Engineer: An aspartate sits on a helix of the target, with an arginine on one side and nonpolar side chains nearby. It belongs to the XRE-family helix-turn-helix domain of a DNA-binding transcriptional regulator from Actinomycetes, and the binder is a nanobody.

The target sequence is: MSRVRAAQLPPVAVRRSIRRRANASLRDMGLTLGVSPMTVLRWEHGTSEPRLENAIAYRRLLDALHEATR

The starting nanobody is: QVQLVESGGGSVQAGGSLRLSCAASGQTRSLSTVGWFRQAPGKEREGVAALFVTINVRYYADSVKGRFTVSLDNAKNTVYLQMNSLKPEDTALYYCAANLEGYSGDDDFDDIVYWGQGTQVTVSA

In silico complex, binder last:
């Protein structure tokens, strides 16, 4: 079941850390994912959860940023 | 005032290629992220590609991955979208959008995004 695994996200604190290490703003994330910066902020604080398709896209973006800043 | 001007649109047959340009001017800060979006008649605008400038990360919608490539010419402040293996479903008005590096810290919640006027791409069967 690769789509469910592709939607698995790291812990919320790790999400923020990956973004900050990449020097990416909430606006940068929102533009890229097609959601508001407020939505990204809520995902980083764990006050909302992305649905399957958004979770897949968000996971892929986080993986790419993490790899680029290794 | 920041201006984004798209160019390079046109008509091509399926299987063809086009290269779109998005020239940025009037900014006093570097580009942070640039995105390409498209909107076909009667449909919602959708994201196509993005470039995180500082770390050179490229992101693509599944529908265009492997066919489209985003890049930046820093000297000209111009972002390109190379579109190969074009299909009729790629027909749309294509927009670029950009964020600039901000004045404030990481958690600045500023919703300002600059948009171009769009350039038409038409792909015939």
């Amino acid at each position: 079941m690769s789509r469910v695994r592709a939607a698995q996200l790291p812990p919320v604190a790790v999400r923020r850390s990956i973004r900050r290490r990449a020097n990416a703003s909430l606006r940068d994330m929102g533009l890229t994912l097609g959601v508001s910066p407020m939505t990204v902020l809520r995902w980083e604080h764990g006050t909302s959860e992305p649905r399957l398709e958004n979770a897949i896209a968000y996971r892929r973006l986080l993986d790419a940023l993490h790899e680029a800043t290794r | 005032q920041v201006q984004l001007v798209e160019s390079g649109g046109g008509s091509v047959q399926a299987g063809g290629s086009l290269r779109l340009s998005c020239a940025a001017s009037g900014q006093t800060r570097s580009l942070s992220t640039v995105g390409w979006f498209r909107q076909a008649p009667g449909k919602e605008r959708e994201g196509v590609a993005a470039l995180f400038v500082t770390i050179n990360v490229r992101y693509y919608a599944d529908s265009v991955k492997g066919r489209f490539t985003v890049s930046l010419d820093n000297a000209k402040n111009t972002v390109y979208l190379q579109m190969n293996s074009l299909k009729p479903e790629d027909t749309a008005l294509y927009y670029c959008a950009a964020n600039l590096e901000g004045y404030s810290g990481d958690d600045d919640f500023d919703d300002i995004v600059y948009w171009g006027q769009g350039t038409q791409v038409t792909v015939s069967a």

Analyst: That aspartate is target Asp28, numbering each chain sequentially rather than by an antibody scheme. Every structure and binding change here is a computed prediction, not an observation. Each mutant is made from the reference, the best design so far, and compared with it.

Engineer: What does binder Asp108 to Pro do? This CDR3 aspartate has no steady contact with the target.

Analyst: Computed binding goes down sharply, and the mutant has no reliable docked position. Lost contacts cannot explain that. Proline restricts the backbone, so it may disturb this version of the loop.

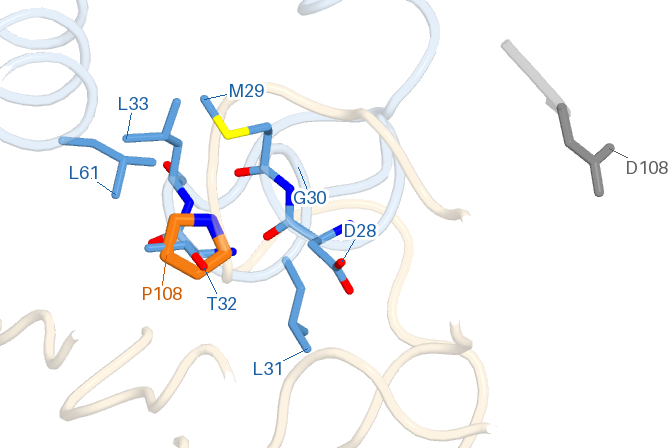
Binder Asp108 to Pro overlaid on the reference pose, with the old side chain gray, the new one orange and target residues, including Asp28, Leu31 and Thr32, blue. In every panel, a dashed line is a polar contact in that particular model; some don't hold up in repeat predictions, and the text doesn't count them.

Engineer: What about Phe109 to Gln with Asp111 to Thr, in CDR3? The originals rest against target Met38 and Pro37, respectively.

Analyst: Computed binding holds level, so the reference stays. Gln109 only grazes Met38, while Thr111 lies against target Arg27. Neither the ring nor the charge appears essential.

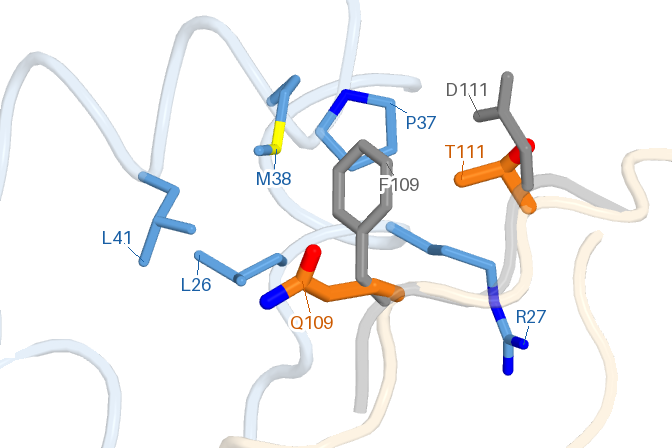
Phe109 to Gln and Asp111 to Thr, with target Arg27, Pro37 and Met38.

Engineer: And Asn99 to Gly with Phe109 to Ser? Asn99, in CDR3, packs against target Arg27 and hydrogen-bonds to its backbone and to Asp28. Phe109 touches target Met38.

Analyst: There is a large drop in computed binding, and no dependable pose. Glycine removes the side chain that bonds to Asp28 and loosens the backbone, a plausible cause, though the two substitutions are not separated.

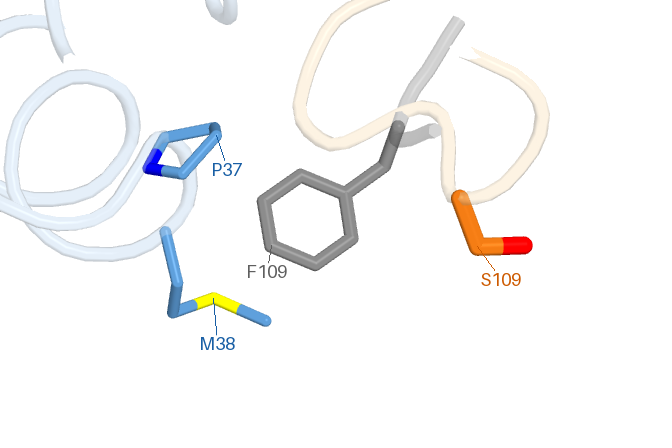
Phe109 to Ser overlaid on the reference pose, with target Pro37 and Met38.

Engineer: How about Thr33 to Asn with Ala97 to Asn? Thr33 in CDR1 packs and hydrogen-bonds with target Asp28, and Ala97 in CDR3 brushes target Leu31.

Analyst: Computed binding goes down, and the placement becomes uncertain. Asparagine may miss the threonine's bonding geometry, or be too polar beside the leucine.

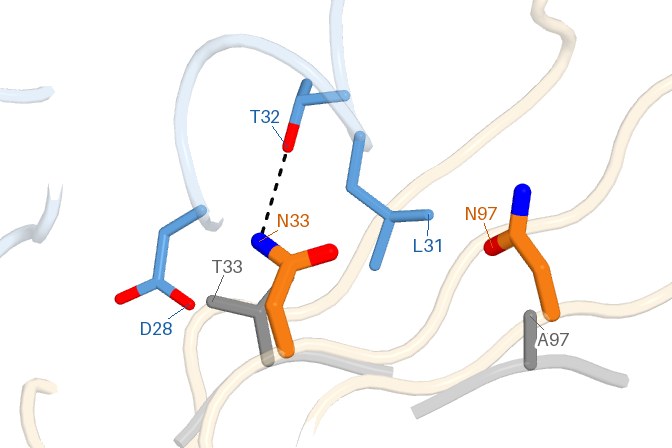
Thr33 to Asn and Ala97 to Asn, with target Asp28, Leu31 and Thr32.

Engineer: What of Ser32 to Thr with Phe52 to Arg? Ser32 in CDR1 hydrogen-bonds to target Asp28. Phe52 in CDR2 nestles among target Ala24, Asp28, Thr32, Leu61 and Leu65.

Analyst: Down goes computed binding, by a wide margin, with no trustworthy pose. A charge in that largely nonpolar patch is probably costly, although Thr32 on the binder may contribute.

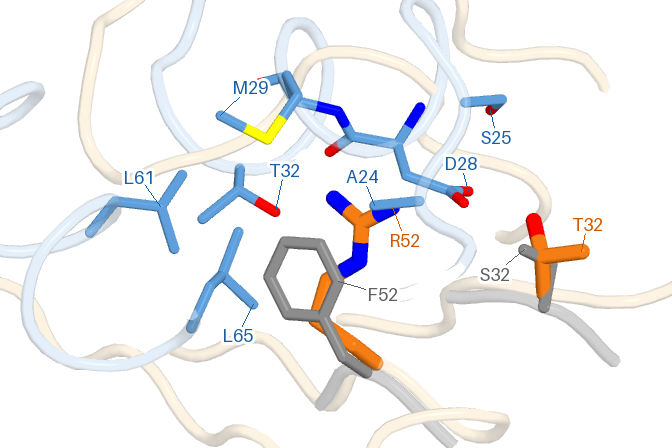
Phe52 to Arg and Ser32 to Thr overlaid on the reference pose, with target Asp28, Leu61 and Leu65.

Engineer: Does Val113 to Ile matter? This CDR3 valine leans on target Leu31.

Analyst: Computed binding is about the same, and the valine stays. Isoleucine keeps that contact, while binder Asp106 stops packing against target Arg20. The extra carbon seems tolerated without adding anything.

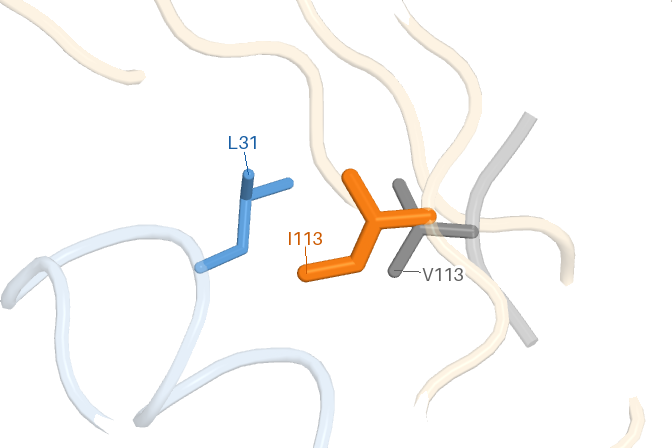
Val113 to Ile, with target Leu31.

Engineer: Take Ser32 to Gly, Tyr59 to Asp and Gly102 to Tyr. Ser32 bonds to target Asp28. Tyr59 in CDR2 lies against target Thr32, Arg60 and Leu61, hydrogen-bonding to Arg60. Gly102 in CDR3 skims target Arg27.

Analyst: Computed binding falls steeply, and the complex is poorly defined. A lost hydroxyl, a charge beside Leu61 and new bulk in the loop are all possible causes.

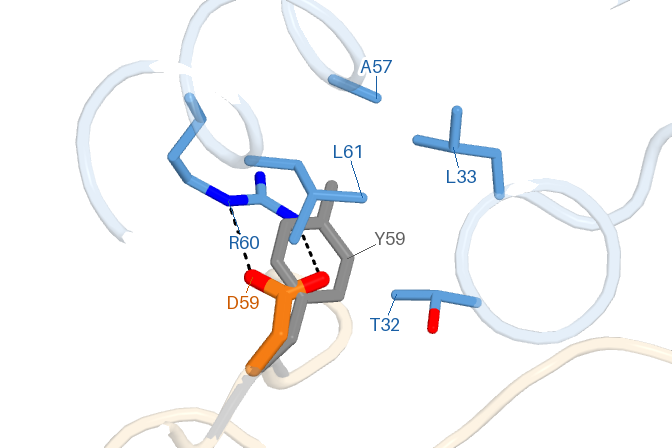
Tyr59 to Asp, with target Thr32, Arg60 and Leu61.

Engineer: And Tyr59 to Leu, Phe109 to Ile and Asp111 to Tyr? Tyr59 covers target Thr32, Arg60 and Leu61, Phe109 meets target Met38, and Asp111 meets target Pro37.

Analyst: Computed binding hardly moves, so nothing is kept. Leu59 retains Leu61, Ile109 reaches target Leu41, and Tyr111 rests on target Ser36 and Pro37. Binder Asp106 loses its salt bridge to target Arg19. Gains may offset losses, but position 59 can apparently manage without its hydrogen bond in this combination.

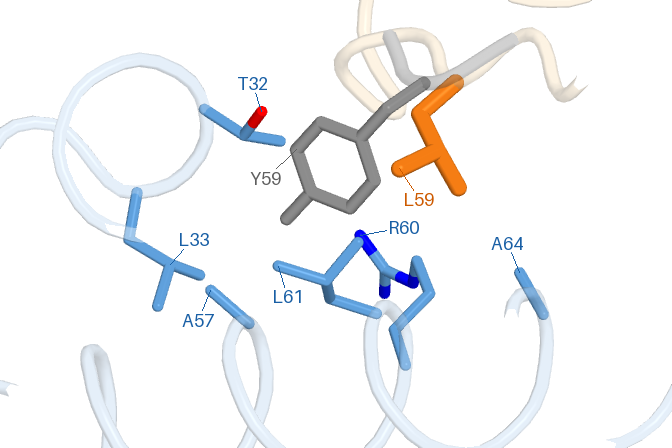
Tyr59 to Leu, with target Thr32, Arg60 and Leu61.

Engineer: What happens with Ser32 to Gly, Phe52 to Arg and Tyr59 to Gln? The serine bonds to target Asp28, and both rings touch target Thr32 and Leu61.

Analyst: Computed binding goes far down, with no convincing pose. Polar side chains replace both rings over a hydrophobic surface while a hydrogen bond disappears, so any of these could be responsible.

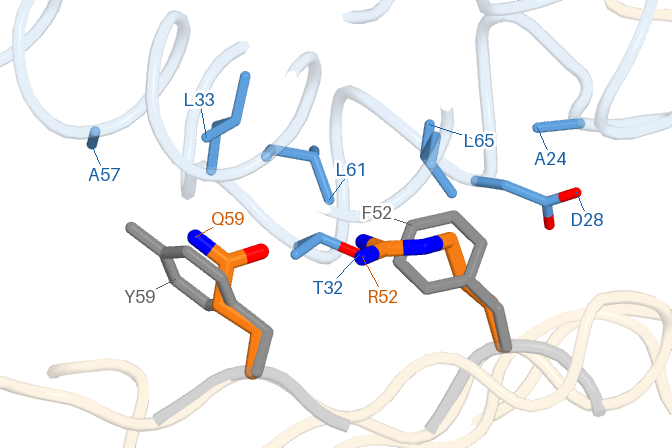
Phe52 to Arg and Tyr59 to Gln overlaid on the reference pose, with target Thr32, Leu61 and Leu65.

Engineer: Consider Tyr59 to Asp with Asp106 to Gly. Tyr59 sits against target Thr32, Arg60 and Leu61. Asp106 in CDR3 forms salt bridges with target Arg16, Arg19 and Arg20.

Analyst: The loss in computed binding is large, and the docking is unresolved. Glycine cannot pair with the arginine cluster, and aspartate probably replaces the ring poorly, even with Arg60 nearby. Their shares are unknown.

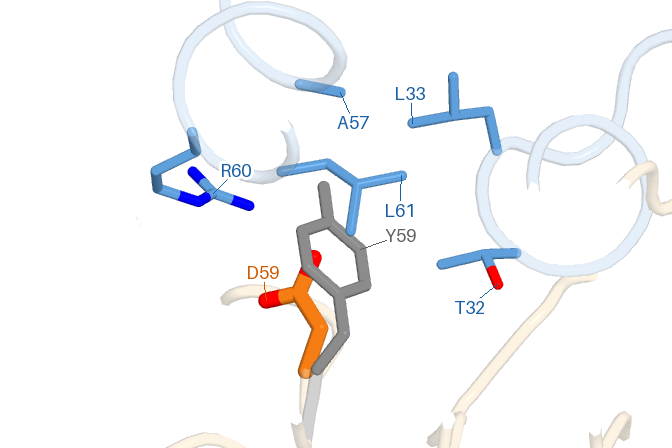
Tyr59 to Asp overlaid on the reference pose, with target Thr32, Arg60 and Leu61.

Engineer: How do Phe52 to Glu, Leu100 to Arg and Ile112 to Leu fare? Phe52 fills the patch around target Leu61 and Leu65, and the other two, in CDR3, lightly touch target Arg27.

Analyst: Computed binding drops heavily, and no pose is reliable. Glu52 would bring negative charge beside target Asp28 and the leucines, and Arg100 positive charge near Arg27. Either could be unfavorable.

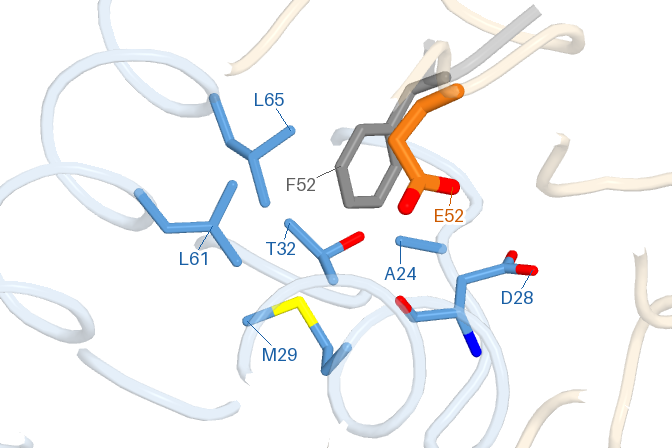
Phe52 to Glu overlaid on the reference pose, with target Asp28, Leu61 and Leu65.

Engineer: What about Ser32 to Thr alone, at the hydrogen bond to target Asp28?

Analyst: Computed binding goes down, and the pose is uncertain. Threonine keeps the hydroxyl, so its added methyl may crowd the site or misdirect the bond. The drop is smaller than with Arg52 included, suggesting that the arginine carries its own cost.

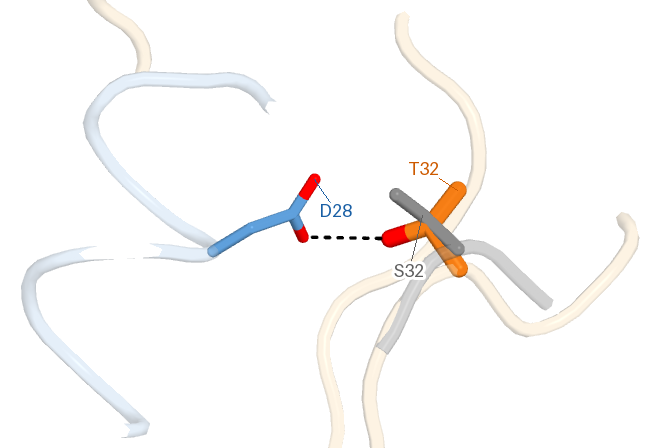
Ser32 to Thr, with target Asp28.

Engineer: And Asn99 to Leu? The asparagine packs against target Arg27 and bonds to its backbone and to Asp28.

Analyst: That takes computed binding down. Leucine packs against target Arg27, Asp28 and Leu31 but cannot make those hydrogen bonds, and binder Phe52 loses touch with target Leu65. Extra packing apparently does not compensate for leaving the aspartate without this partner.

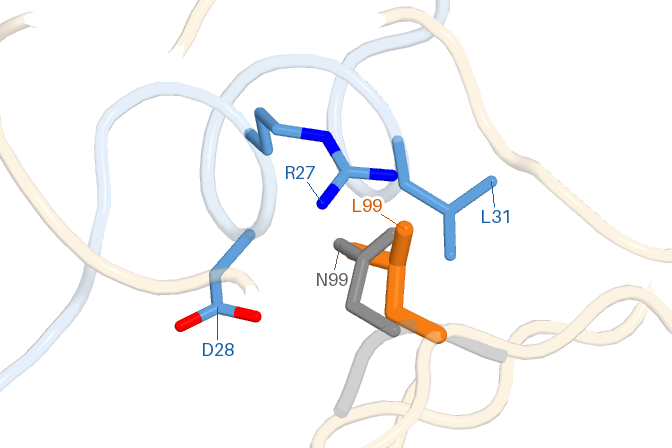
Asn99 to Leu, with target Arg27, Asp28 and Leu31.

Engineer: What about Asn99 to Thr with Gly105 to Pro? Asn99 engages target Arg27 and Asp28, while Gly105 in CDR3 has no lasting contact.

Analyst: Computed binding goes up, and this mutant becomes the reference. Thr99 gives up the backbone bond but still packs against Arg27 and bonds to Asp28. Pro105 rests on target Arg20, and binder Val113 gains contact with Arg27. Proline may steady the loop, but the credit cannot be divided.

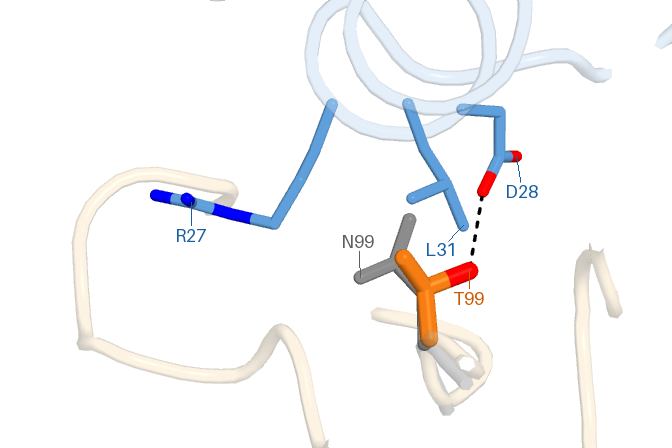
Asn99 to Thr, with target Arg27, Asp28 and Leu31.

Engineer: On that reference, what does Phe109 to Ser do? The ring now only grazes target Leu26, Arg27, Pro37 and Met38.

Analyst: Computed binding goes up by a large step, and Ser109 joins the reference. The serine itself just brushes Arg27 and Pro37. However, the backbones of binder Ser104 and Asp107 now hydrogen-bond to Arg27, and binder Asp108 packs against Pro37. Removing the ring probably lets CDR3 settle closer. The earlier drop with Ser109 may therefore reflect Gly99 or the different loop.

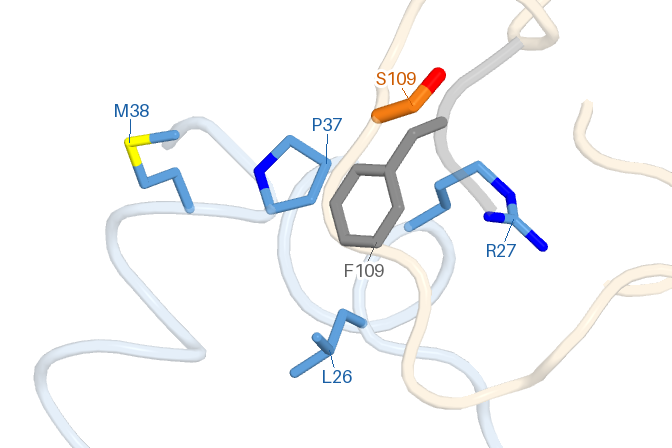
Phe109 to Ser, with target Leu26, Arg27, Pro37 and Met38.

Engineer: How about Val57 to Ile, Tyr59 to Trp and Tyr103 to Asn? Val57 in CDR2 touches target Leu65. Tyr59 packs against target Thr32, Arg60 and Leu61 and bonds to the backbone of target Ala57. Tyr103 in CDR3 skims target Arg27.

Analyst: Computed binding goes down a long way, without a credible pose. The larger CDR2 side chains may overfill their space, though losing the Tyr103 ring could also matter.

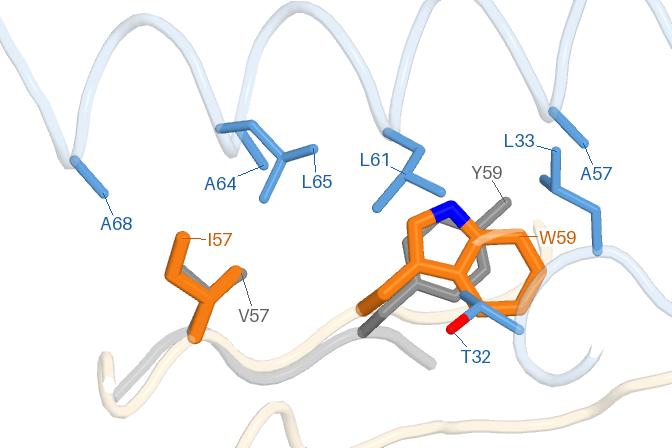
Tyr59 to Trp and Val57 to Ile, with target Ala57, Leu61 and Leu65.

Engineer: And Tyr59 to Trp, Ala97 to Asp and Thr99 to Gln? Tyr59 has those same contacts, Ala97 packs against target Leu31, and Thr99 touches target Arg27 and bonds to Asp28.

Analyst: Computed binding sinks sharply, and the placement is again doubtful. Tryptophan is common to both mutants but never isolated. A charge against Leu31, or a donor too long for Asp28, could also explain it.

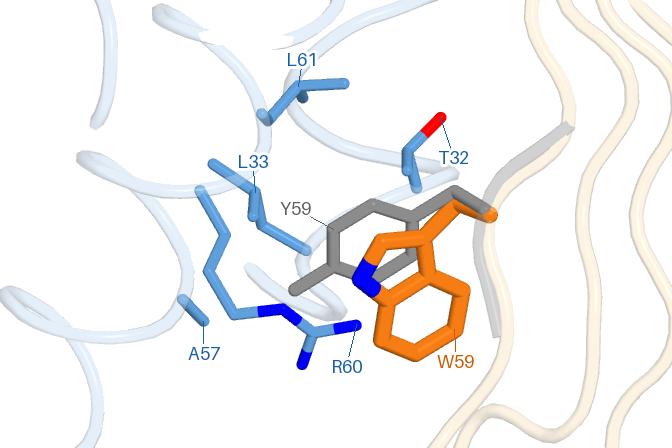
Tyr59 to Trp overlaid on the reference pose, with target Thr32, Arg60 and Leu61.

Engineer: What does Pro105 to Thr do? The proline now packs against target Arg20 and Ser25, and its backbone hydrogen-bonds to target Arg19 and the Leu26 backbone.

Analyst: Computed binding goes down. Threonine keeps those bonds and the Ser25 contact but trades Arg20 for target Ala24, and binder Asp108 loses target Met38. Proline's contribution therefore seems to lie in its packing and its hold on the loop's shape.

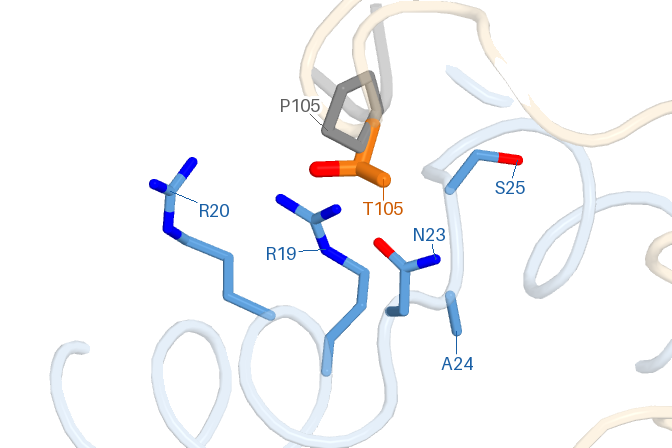
Pro105 to Thr, with target Arg19, Arg20, Ala24 and Ser25.

Engineer: What about Thr54 to Gly, Asp108 to Pro and Ile112 to Gly? Thr54 in CDR2 has no steady contact, Asp108 now lies against target Pro37, Met38 and Leu41, and Ile112 against target Arg27.

Analyst: Computed binding goes up, and all three enter the reference. Neither glycine makes steady contact, while Pro108 keeps the aspartate's neighbors. Binder Tyr103 now packs against Arg27, and the backbone of binder Asp111 bonds to it. Proline plausibly suits this nonpolar patch now that position 108 reaches it, unlike in the starting loop, but no substitution can be credited alone.

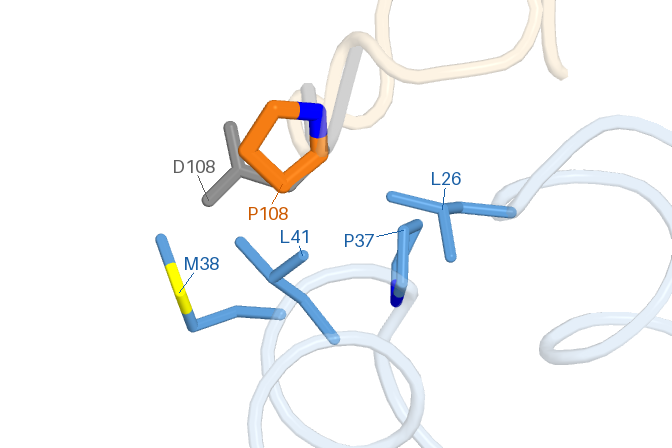
Asp108 to Pro, with target Pro37, Met38 and Leu41.

Engineer: Which design comes out best overall?

Analyst: That reference, carrying Gly54, Thr99, Pro105, Pro108, Ser109 and Gly112. Its computed binding is far above the start, and its interface is predicted with confidence.

Its sequence is: QVQLVESGGGSVQAGGSLRLSCAASGQTRSLSTVGWFRQAPGKEREGVAALFVGINVRYYADSVKGRFTVSLDNAKNTVYLQMNSLKPEDTALYYCAATLEGYSPDDPSDDGVYWGQGTQVTVSA

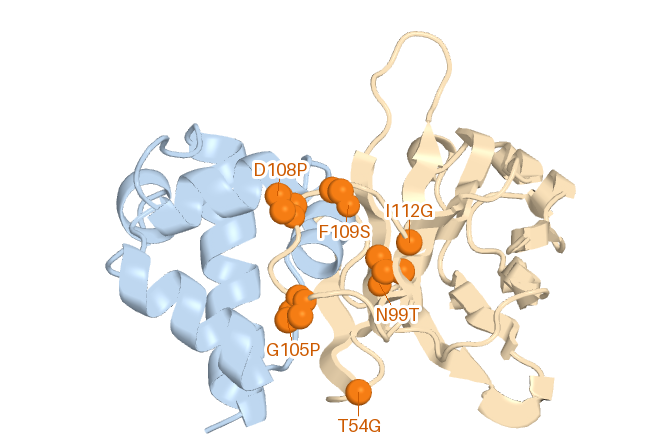
The whole final complex, with the target pale blue, the binder pale orange and side chains that differ from the start as orange spheres.

Engineer: So what does this target want from a binder?

Analyst: The predictions favor compact hydrogen-bond donors around target Asp28, supplied by binder Ser32, Thr33 and Thr99. Even an added methyl at 32, or leucine at 99, lowers computed binding. Over target Leu61 and Leu65 they favor nonpolar cover from binder Phe52, with Tyr59 alongside and leucine a possible alternative at 59. Charges at either position, and tryptophan at 59, look best avoided, though that evidence comes from combined substitutions, as does the case against polar residues facing target Leu31.

In CDR3 they favor keeping Asp106 against target Arg16, Arg19 and Arg20, with proline at 105 and a small residue at 109 in place of the ring. The loop can then offer backbone hydrogen bonds to target Arg27 and bring Pro108 against target Pro37, Met38 and Leu41. That proline appears to fit only the reshaped loop, so each CDR3 substitution needs judging together with its neighbors.